# Fitting a minibinder to a helical face of a Pseudomonas DUF3077 protein

A helical surface rich in alanine, valine and leucine offers a binder plenty of carbon to bury but few charges to steer by. When polar side chains are scattered through it, the problem is to cover the apolar patches without stranding a hydrogen-bonding group. The target here is a DUF3077 domain-containing protein from an unclassified Pseudomonas, possibly just one domain of it, and the binder has 70 residues, with two helices at the interface.

Target sequence: MHTSLPPCTPGRTSFSPCGPLAMPLLRVNPDVPCRDALAHVANLQRIATQLMTESAMGDGEACLAWAAVYLGEMAQAIVEDLSTPPSQNSD

Starting binder: SEEELIKLLKLTFAAQAAVFKAMAKRKDDDDDDDGDSFPSPPSPLEKFEAFSELINAILSLLLEELDEEE

Predicted starting complex, target first:
């Protein structure tokens, strides 16, 4: 069996755009083991969905929804980093 | 295959991000939505539930594959 995922995060994915030019503020760190990064994604997703559900039901506050957006963005960036082929062979 | 799963996961997270932002903006703008909302396709909440279930399934499969190697 041969895994096609990188062994560690490449660290090429930036996220959290800010300012009028939408400059990404944060970046996924390189060299995080893939399994650890995916486990972190699962935790972020679980918390983000719980916050969004709470915001949508009852008297939930809007800040819960925005917190879910931020956590989801973090999870998305990690997945994007793991799915981006390394540019080791000068493409 | 893991490559197909990670690509699907990437696409699903991108779609979820759009739904999350739409839900958060509607919560902030819960001022006046008295427009004529006609019967619409699946609501953001229904899309949110579908995307989260798919994401969790893909993550479970990927993590199981990686845990077998360790």
């Amino acid at each position: 069996m041969h895994t096609s995922l990188p062994p560690c995060t490449p660290g090429r994915t930036s996220f959290s755009p800010c300012g009028p030019l939408a400059m990404p503020l944060l970046r996924v760190n390189p060299d995080v083991p893939c399994r650890d990064a995916l486990a972190h994604v699962a935790n972020l997703q679980r918390i983000a969905t719980q916050l969004m559900t709470e915001s949508a039901m009852g008297d939930g506050e809007a800040c819960l929804a925005w917190a879910a957006v931020y956590l989801g963005e973090m999870a998305q960036a990690i997945v994007e980093d793991l799915s981006t082929p390394p540019s080791q062979n000068s493409d | 295959s893991e490559e197909e799963l990670i690509k699907l996961l990437k696409l699903t997270f991108a779609a979820q991000a759009a739904v999350f932002k739409a839900m958060a903006k509607r919560k902030d703008d819960d001022d006046d939505d008295d427009g004529d909302s006609f019967p619409s396709p699946p609501s953001p909440l229904e899309k949110f539930e579908a995307f989260s279930e798919l994401i969790n399934a893909i993550l479970s499969l990927l993590l199981e594959e990686l845990d077998e190697e360790e």

Every structure and every effect on binding described here is a computational prediction, not a measurement. Each variant is compared with its parent, the best design so far, and its mutations are dropped unless it becomes the new parent. Target residues are marked as such, and all others belong to the binder.

## 1. p.Lys10Glu/p.Ile55Lys/p.Leu66Phe/p.Glu68Asp

Lys10 lies against target Glu80, Ile55 against target Gln45, and Leu66 against target Cys34 and Arg35. Glu68 makes no lasting contact.

Predicted affinity is lower. Phe66 additionally reaches target Leu38 and Glu10 hydrogen-bonds to target Ser83, but Glu10 also brings a like charge close to target Glu80. That repulsion may contribute, as may the loss of hydrogen bonds to target Ser4 and Gln45.

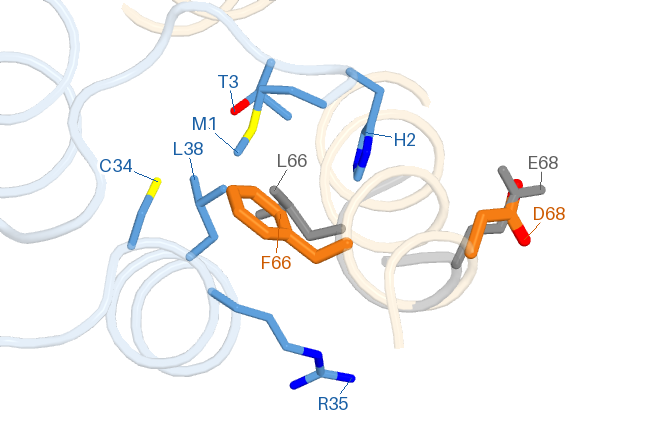
The p.Leu66Phe/p.Glu68Asp sites near target Cys34, Arg35 and Leu38, with old side chains gray, new ones orange and target residues blue. In every panel, a dashed line is a polar contact in that particular model; the text counts only contacts that most of the models share.

## 2. p.Glu2Met/p.Ala14Val/p.Lys27Phe/p.Asp28Ser

Glu2 meets target Thr3 and Ser4, while Ala14 grazes target Gln76. Lys27 hydrogen-bonds to the backbone of target Ser55 and Gly60, and Asp28 to target Trp66.

Predicted affinity is about the same. Met2 settles on target Leu5, Phe27 spreads over small residues from target Ser55 to Ala65, and Ser28 keeps the bond to the tryptophan. New apolar contact may roughly repay the lost backbone bonds.

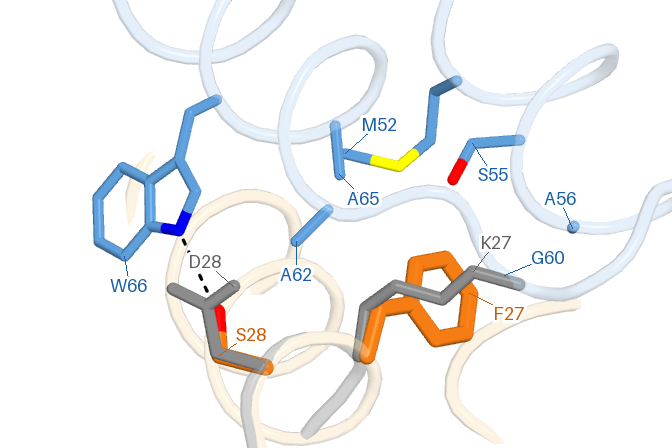
The p.Lys27Phe/p.Asp28Ser sites with target Ser55, Ala56, Gly60, Ala62, Ala65 and Trp66.

## 3. p.Glu2Met/p.Glu3Arg/p.Phe20Ser/p.Lys25Glu

Glu2 and Glu3 both hydrogen-bond to target Ser4. Phe20, in the first helix, sits among target Ala48, Met52, Ala68 and Val69, and Lys25 rests on target Trp66.

This variant has higher predicted affinity and becomes the parent. Met2 contacts target Ser4 and Leu5, Glu25 stays on the tryptophan, and Arg3 and Ser20 touch the target only lightly. In the second helix, Leu45 now reaches target Ala56, and Ser52 bonds to target Gln45 and Thr49. Removing the ring may let that helix settle closer, though no mutation is tested alone.

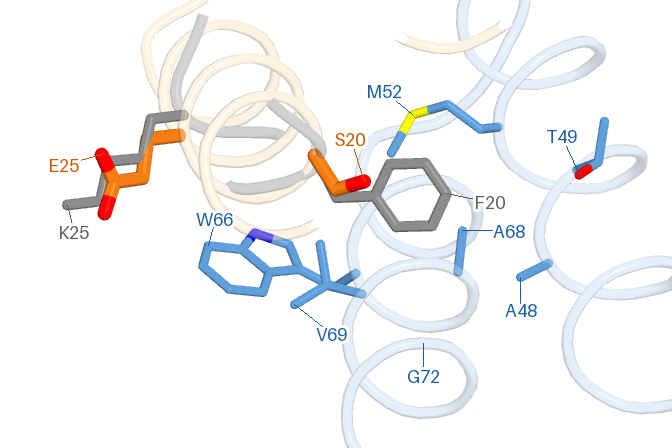
The p.Phe20Ser/p.Lys25Glu sites with target Ala48, Met52, Trp66, Ala68 and Val69.

## 4. p.Leu9Pro/p.Glu25Tyr/p.Ile55Val/p.Glu69Gln

Leu9 covers target Val79, Glu25 target Trp66 and Ile55 target Gln45, while Glu69 brushes target Ser4.

Predicted affinity is far lower, and the binder cannot be placed reliably. Pro9 is the natural suspect, since proline within a helix cannot donate a backbone hydrogen bond.

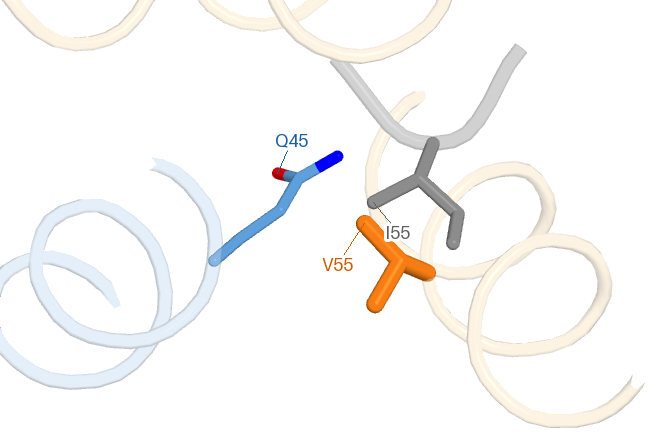
The p.Ile55Val site beside target Gln45.

## 5. p.Arg3Asn/p.Ile6Val/p.Phe48Leu/p.Leu66Ile

Arg3 skims the target's N-terminal loop, and Ile6 nestles among target Leu5, Val79, Leu82 and Ser83. Phe48 lies across target Thr49 and Met52, and Leu66 along target Arg35.

The result is lower predicted affinity. Asn3 gains a hydrogen bond and Leu48 keeps both neighbors, but Val6 no longer reaches target Val79 or Leu82, and Ile66 makes only glancing contact. Looser packing probably outweighs the gain.

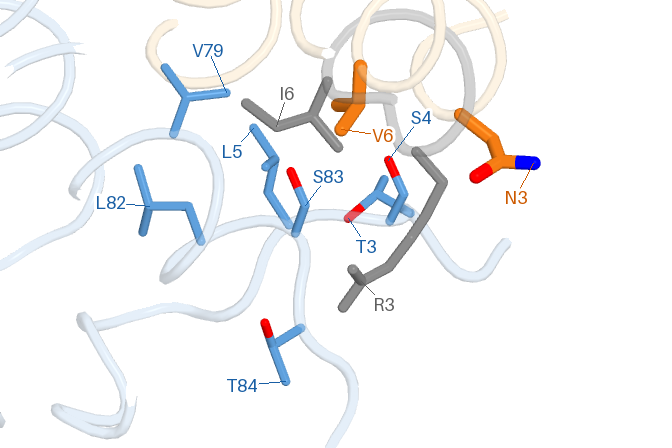
The p.Arg3Asn/p.Ile6Val sites with target Ser4, Leu5, Val79, Leu82 and Ser83.

## 6. p.Ile6Leu/p.Asp28Ala/p.Asp29Asn/p.Phe48Gly

Ile6 bridges target Leu5 and the helix bearing target Val79. Asp28 bonds to target Trp66, Phe48 covers target Thr49 and Met52, and Asp29 sits free in the loop.

Predicted affinity is much lower. Leu6 misses target Val79, Ala28 cannot form the hydrogen bond, and Gly48 leaves the interface. Glycine may also weaken the second helix.

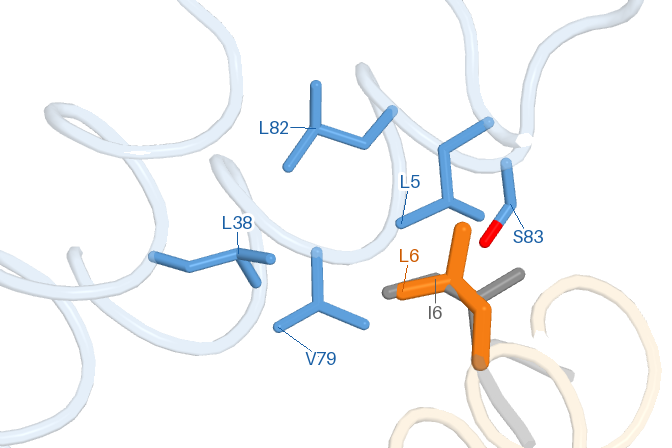
The p.Ile6Leu site with target Leu5, Leu38, Val79, Leu82 and Ser83.

## 7. p.Arg3Gln/p.Lys21Arg/p.Lys27Met/p.Phe48Ala

Arg3 lightly meets the target's N-terminal loop, and Lys21 target Val69. Lys27 bonds to the backbone of target Ser55 and Gly60, while Phe48 rests on target Thr49 and Met52.

Here predicted affinity is lower. Gln3 bonds to target Ser4 and Arg21 finds target Trp66, but Met27 gives up the lysine's hydrogen bonds and Ala48 has no lasting partner. Alanine suits a helix, so the missing ring may matter in its own right.

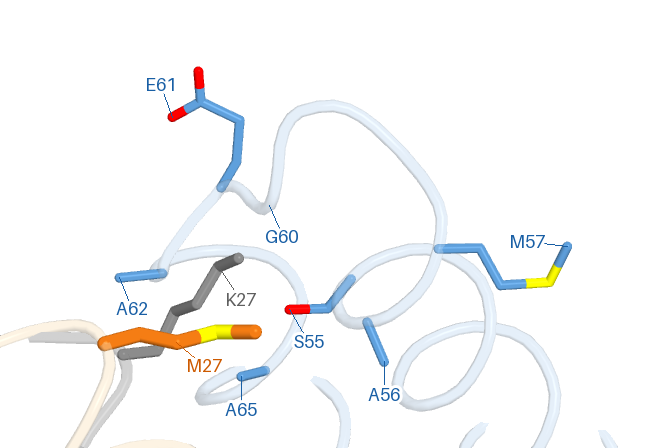
The p.Lys27Met site with target Ser55, Gly60, Glu61 and Ala62.

## 8. p.Ala24Phe/p.Asp28Pro/p.Phe48Leu/p.Asp67Val

Ala24 fits against target Ala65 and Trp66, with Asp28 bonded to that same tryptophan. Phe48 covers target Thr49 and Met52, and Asp67 forms a salt bridge with target Arg35.

Predicted affinity is far lower. Pro28 and Val67 lose their partners, Leu48 keeps only target Met52, and Phe24 trades the tryptophan for target Val69. Glu25 also leaves target Trp66, suggesting that bulk and proline together unseat this end of the helix.

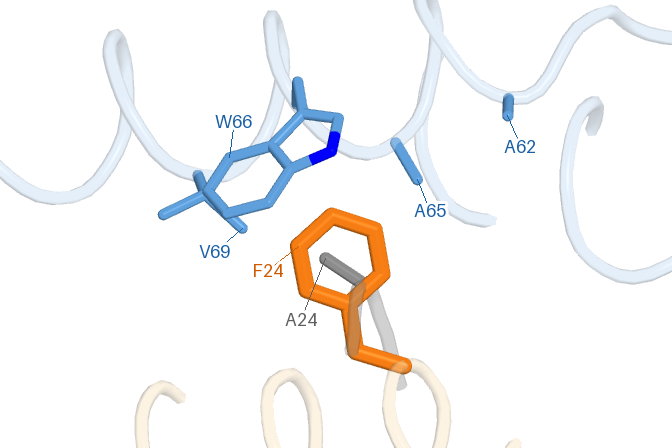
The p.Ala24Phe site with target Ala62, Ala65, Trp66 and Val69.

## 9. p.Lys10Ala/p.Lys27Tyr/p.Leu45Phe/p.Glu46Arg

Lys10 leans on target Glu80, and Lys27 bonds to the target backbone beside target Glu61 and Ala62. Leu45 touches target Ala56, while Glu46 has no regular partner.

Predicted affinity is higher, and these mutations pass into the new parent. Tyr27 covers target Ser55, Gly60, Ala62 and Ala65, and Phe45 spans target Met52, Thr53 and Ala56. Ala10 makes scant contact and Arg46 nothing lasting. Flat rings plausibly suit this patch of mostly small residues, although a ring at 27 accompanies no net gain in variant 2.

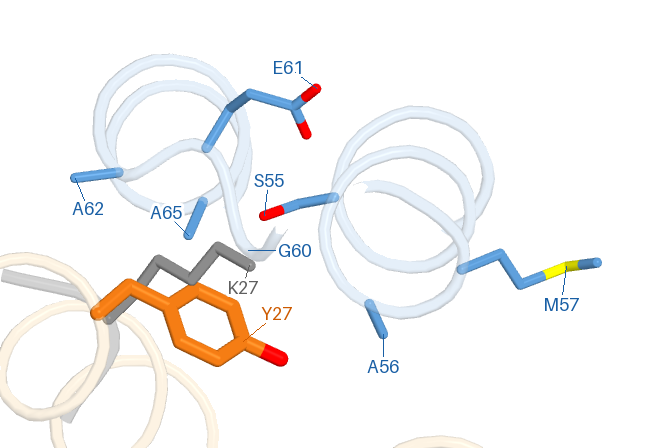
The p.Lys27Tyr site with target Ser55, Gly60, Ala62 and Ala65.

## 10. p.Lys7Glu/p.Ala10Lys/p.Ser20Tyr/p.Asp28Ala

Lys7 grazes target Ser83, Ala10 target Val79 and Glu80, and Ser20 target Met52 and Val69. Asp28 hydrogen-bonds to target Trp66.

This combination gives much lower predicted affinity. Tyr20 recovers the original phenylalanine's contacts, but Ser52 loses its bond to target Thr49, mirroring variant 3. A ring at 20 may therefore prop the second helix away. Ala28 also forfeits its hydrogen bond, so the causes cannot be separated.

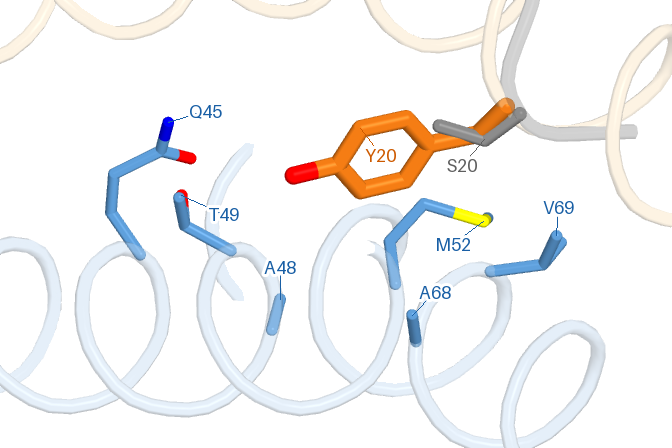
The p.Ser20Tyr site with target Ala48, Thr49, Met52, Ala68 and Val69.

## 11. p.Arg3Gln/p.Ile6Trp/p.Phe48Trp/p.Ser52Gln

Arg3 touches target Ser4, and Ile6 sits among target Leu5, Val79, Leu82 and Ser83. Phe48 covers target Thr49 and Met52, with Ser52 bonded to that threonine.

Predicted affinity is far lower. Trp6 newly reaches target Leu38 and Trp48 target Ala48, while Gln52 touches the threonine without bonding. The contacts alone hardly explain so large a loss, but crowding might.

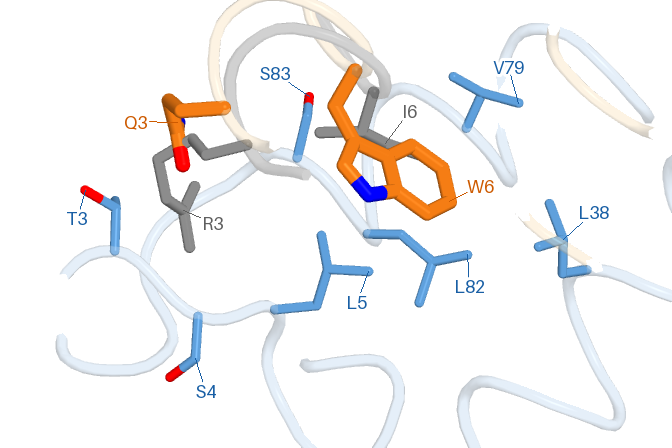
The p.Arg3Gln/p.Ile6Trp sites with target Thr3, Leu5, Leu38, Val79 and Leu82.

## 12. p.Phe13Ala/p.Gln16Ile/p.Phe48Gly/p.Ser52Lys

Phe13 lodges between two target helices, against target Val41, Gln45, Ala75, Gln76 and Val79. Gln16 brushes target Gln45, while Phe48 and Ser52 both engage target Thr49.

No dependable binding arrangement emerges, and predicted affinity is far lower. Removing both rings probably strips each helix of an anchor.

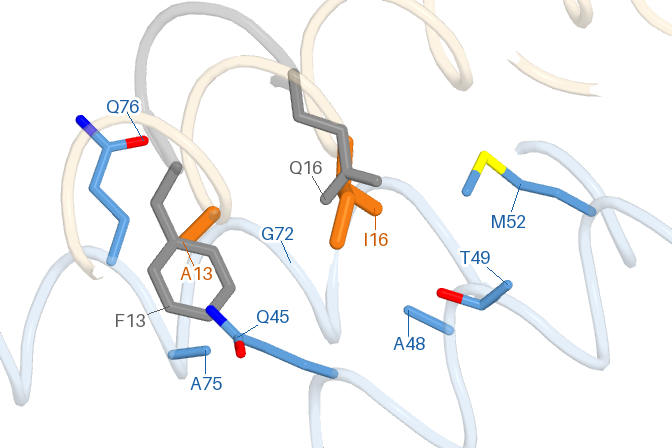
The p.Phe13Ala/p.Gln16Ile sites with target Gln45, Ala75 and Gln76.

## 13. p.Ile6Glu/p.Ala10Asp/p.Asp28Lys/p.Asp67Ser

Ile6 and Ala10 face the region around target Val79 and Glu80. Asp28 bonds to target Trp66, and Asp67 pairs with target Arg35.

Predicted affinity is much lower. The binder docks differently, and none of the new residues holds a contact. The original arrangement would put Glu6 in an apolar pocket and Asp10 near another acid, both likely unfavorable.

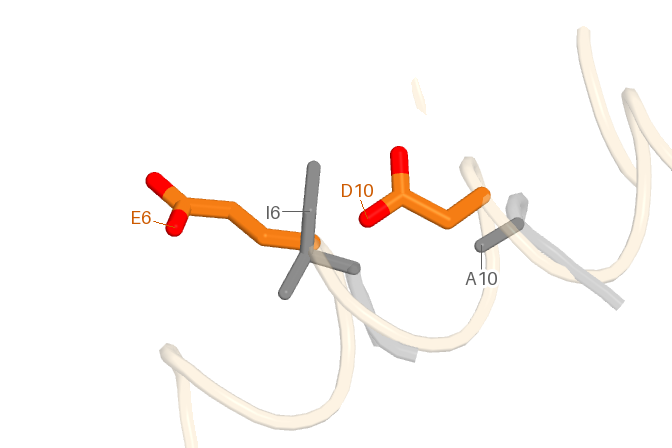
The p.Ile6Glu/p.Ala10Asp sites, with the parent overlaid on the new pose and no target residue near enough to draw.

## 14. p.Ala24Val/p.Glu25Pro/p.Phe45Tyr/p.Ser52Ala

Ala24 and Glu25 flank target Trp66. Phe45 spans target Met52, Thr53 and Ala56, and Ser52 bonds to target Thr49.

The variant's predicted affinity is lower. Tyr45 gains a bond to target Thr53 but leaves target Met52, and Ala52 cannot keep the serine's bond. Pro25 shifts to target Ala62 and Tyr27 loses most of its contacts, perhaps because proline distorts the end of the helix.

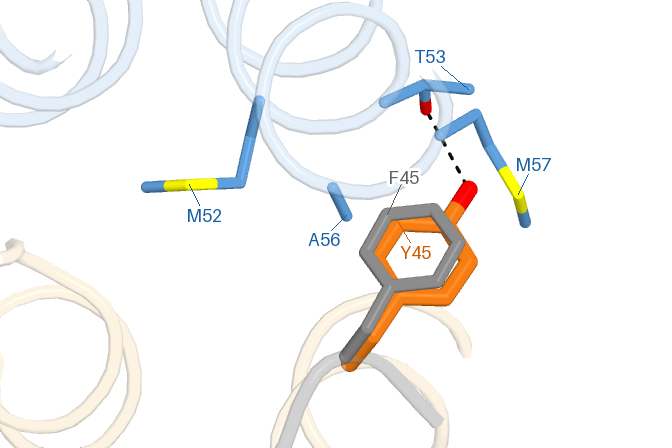
The p.Phe45Tyr site with target Met52, Thr53 and Ala56.

## 15. p.Met2Leu/p.Phe45Ala/p.Ile55Gln/p.Glu70Asp

Met2 rests on target Leu5, Phe45 on target Met52, Thr53 and Ala56, and Ile55 on target Gln45. Glu70 forms a salt bridge with target Arg35.

Predicted affinity is lower. Leu2 and Gln55 keep their partners, but Asp70 loses the salt bridge and Ala45 only skims target Ala56. Uncovering the patch beneath the ring is a likely cost.

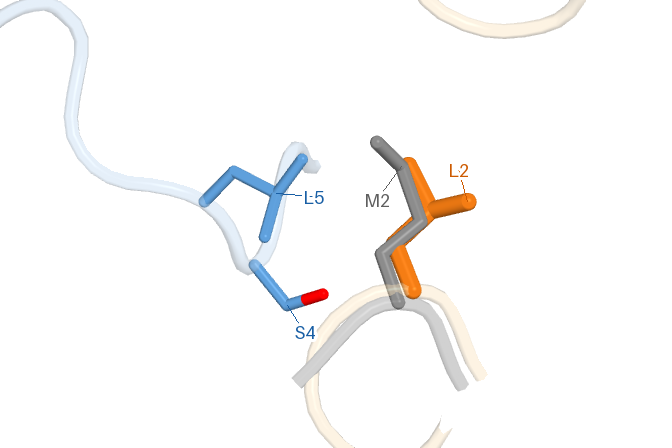
The p.Met2Leu site beside target Ser4 and Leu5.

## 16. p.Leu9Phe/p.Met23Arg/p.Asp28Glu/p.Glu65Gln

Leu9 contacts target Val79, Met23 meets target Met52, and Asp28 bonds to target Trp66. Glu65 has no consistent partner.

Predicted affinity is far lower, and the binder's position is uncertain. Extra bulk at 9 or a charge against the target methionine could be responsible, but there are no reliable contacts to judge by.

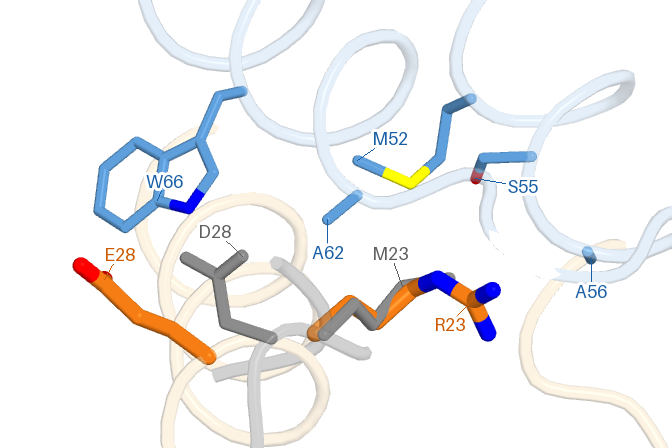
The p.Met23Arg/p.Asp28Glu sites with target Met52, Ser55 and Trp66.

## 17. p.Arg3Met/p.Phe45Trp/p.Ile55Arg/p.Glu69Phe

Arg3 touches target Ser4, and Glu69 hydrogen-bonds to target Thr3. Phe45 covers target Met52, Thr53 and Ala56, while Ile55 lies against target Gln45.

Much lower predicted affinity follows. Met3 meets target Thr3 and Leu5, and Arg55 bonds to target Gln45. However, Trp45 loses target Met52, Phe69 disengages and Ile6 slips off target Val79. The larger side chains may disturb the fit more than one new bond can repay.

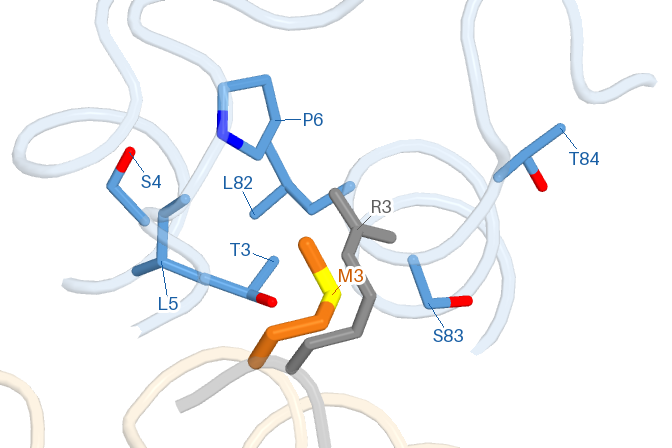
The p.Arg3Met site with target Thr3, Ser4 and Leu5.

## 18. p.Leu62Val/p.Glu65Met/p.Asp67Asn/p.Glu70Asp

Leu62 grazes target Leu5 and Leu38, and Glu65 makes no lasting contact. Asp67 and Glu70 both form salt bridges with target Arg35.

Predicted affinity is essentially unchanged. Both salt bridges go, although Asn67 still hydrogen-bonds to the arginine and Val62 keeps its light contacts. Charge pairing at this edge seems to add little, perhaps because water competes for it.

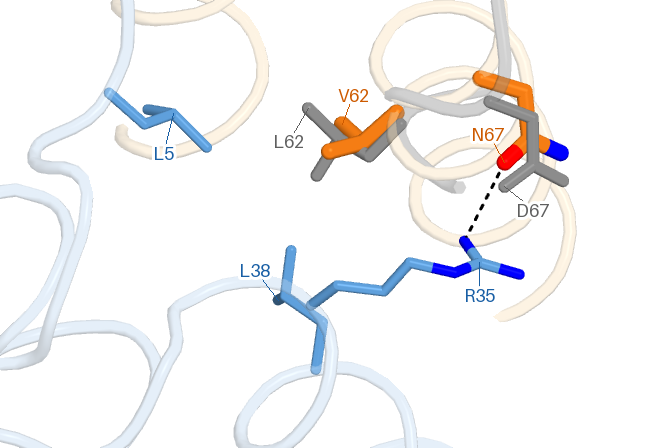
The p.Leu62Val/p.Asp67Asn sites with target Leu5, Arg35 and Leu38.

## The resulting design

The best design is variant 9, whose predicted affinity is far higher than the starting binder's and whose interface is modelled with confidence. It carries p.Glu2Met/p.Glu3Arg/p.Phe20Ser/p.Lys25Glu from variant 3 and adds p.Lys10Ala/p.Lys27Tyr/p.Leu45Phe/p.Glu46Arg.

Final binder: SMRELIKLLALTFAAQAAVSKAMAERYDDDDDDDGDSFPSPPSPFRKFEAFSELINAILSLLLEELDEEE

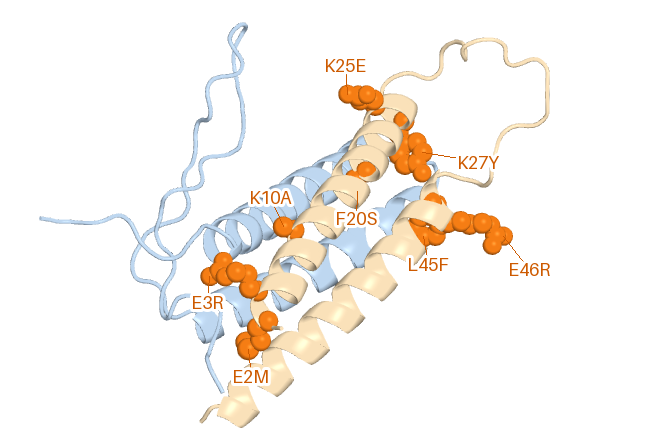
The whole final complex, with the target pale blue, the binder pale orange and side chains that differ from the start as orange spheres.

## What this target wants

Because mutations always arrive in groups, each preference is an inference. Along the first helix, the predictions favor Ile6, Leu9 and Phe13 around target Val79, Met23 against target Met52, and small residues at 20 and 24. Tyr27 suits the patch around target Gly60, and position 28 seems to need a short hydrogen-bonding side chain, aspartate or serine, for target Trp66.

Along the second helix, they favor phenylalanine at 45 and 48 around target Met52, Ser52 for target Thr49, and Ile55 against target Gln45. Leu59 and Leu63 continue the apolar stripe but are untested. At 67, either aspartate or asparagine can engage target Arg35.

The predictions disfavor proline or glycine in the helices, acids at 6 and 10, a ring at 20, and tryptophan at 6, 45 or 48. Side chains that match the available space fare better in these models than those that merely touch more of the target.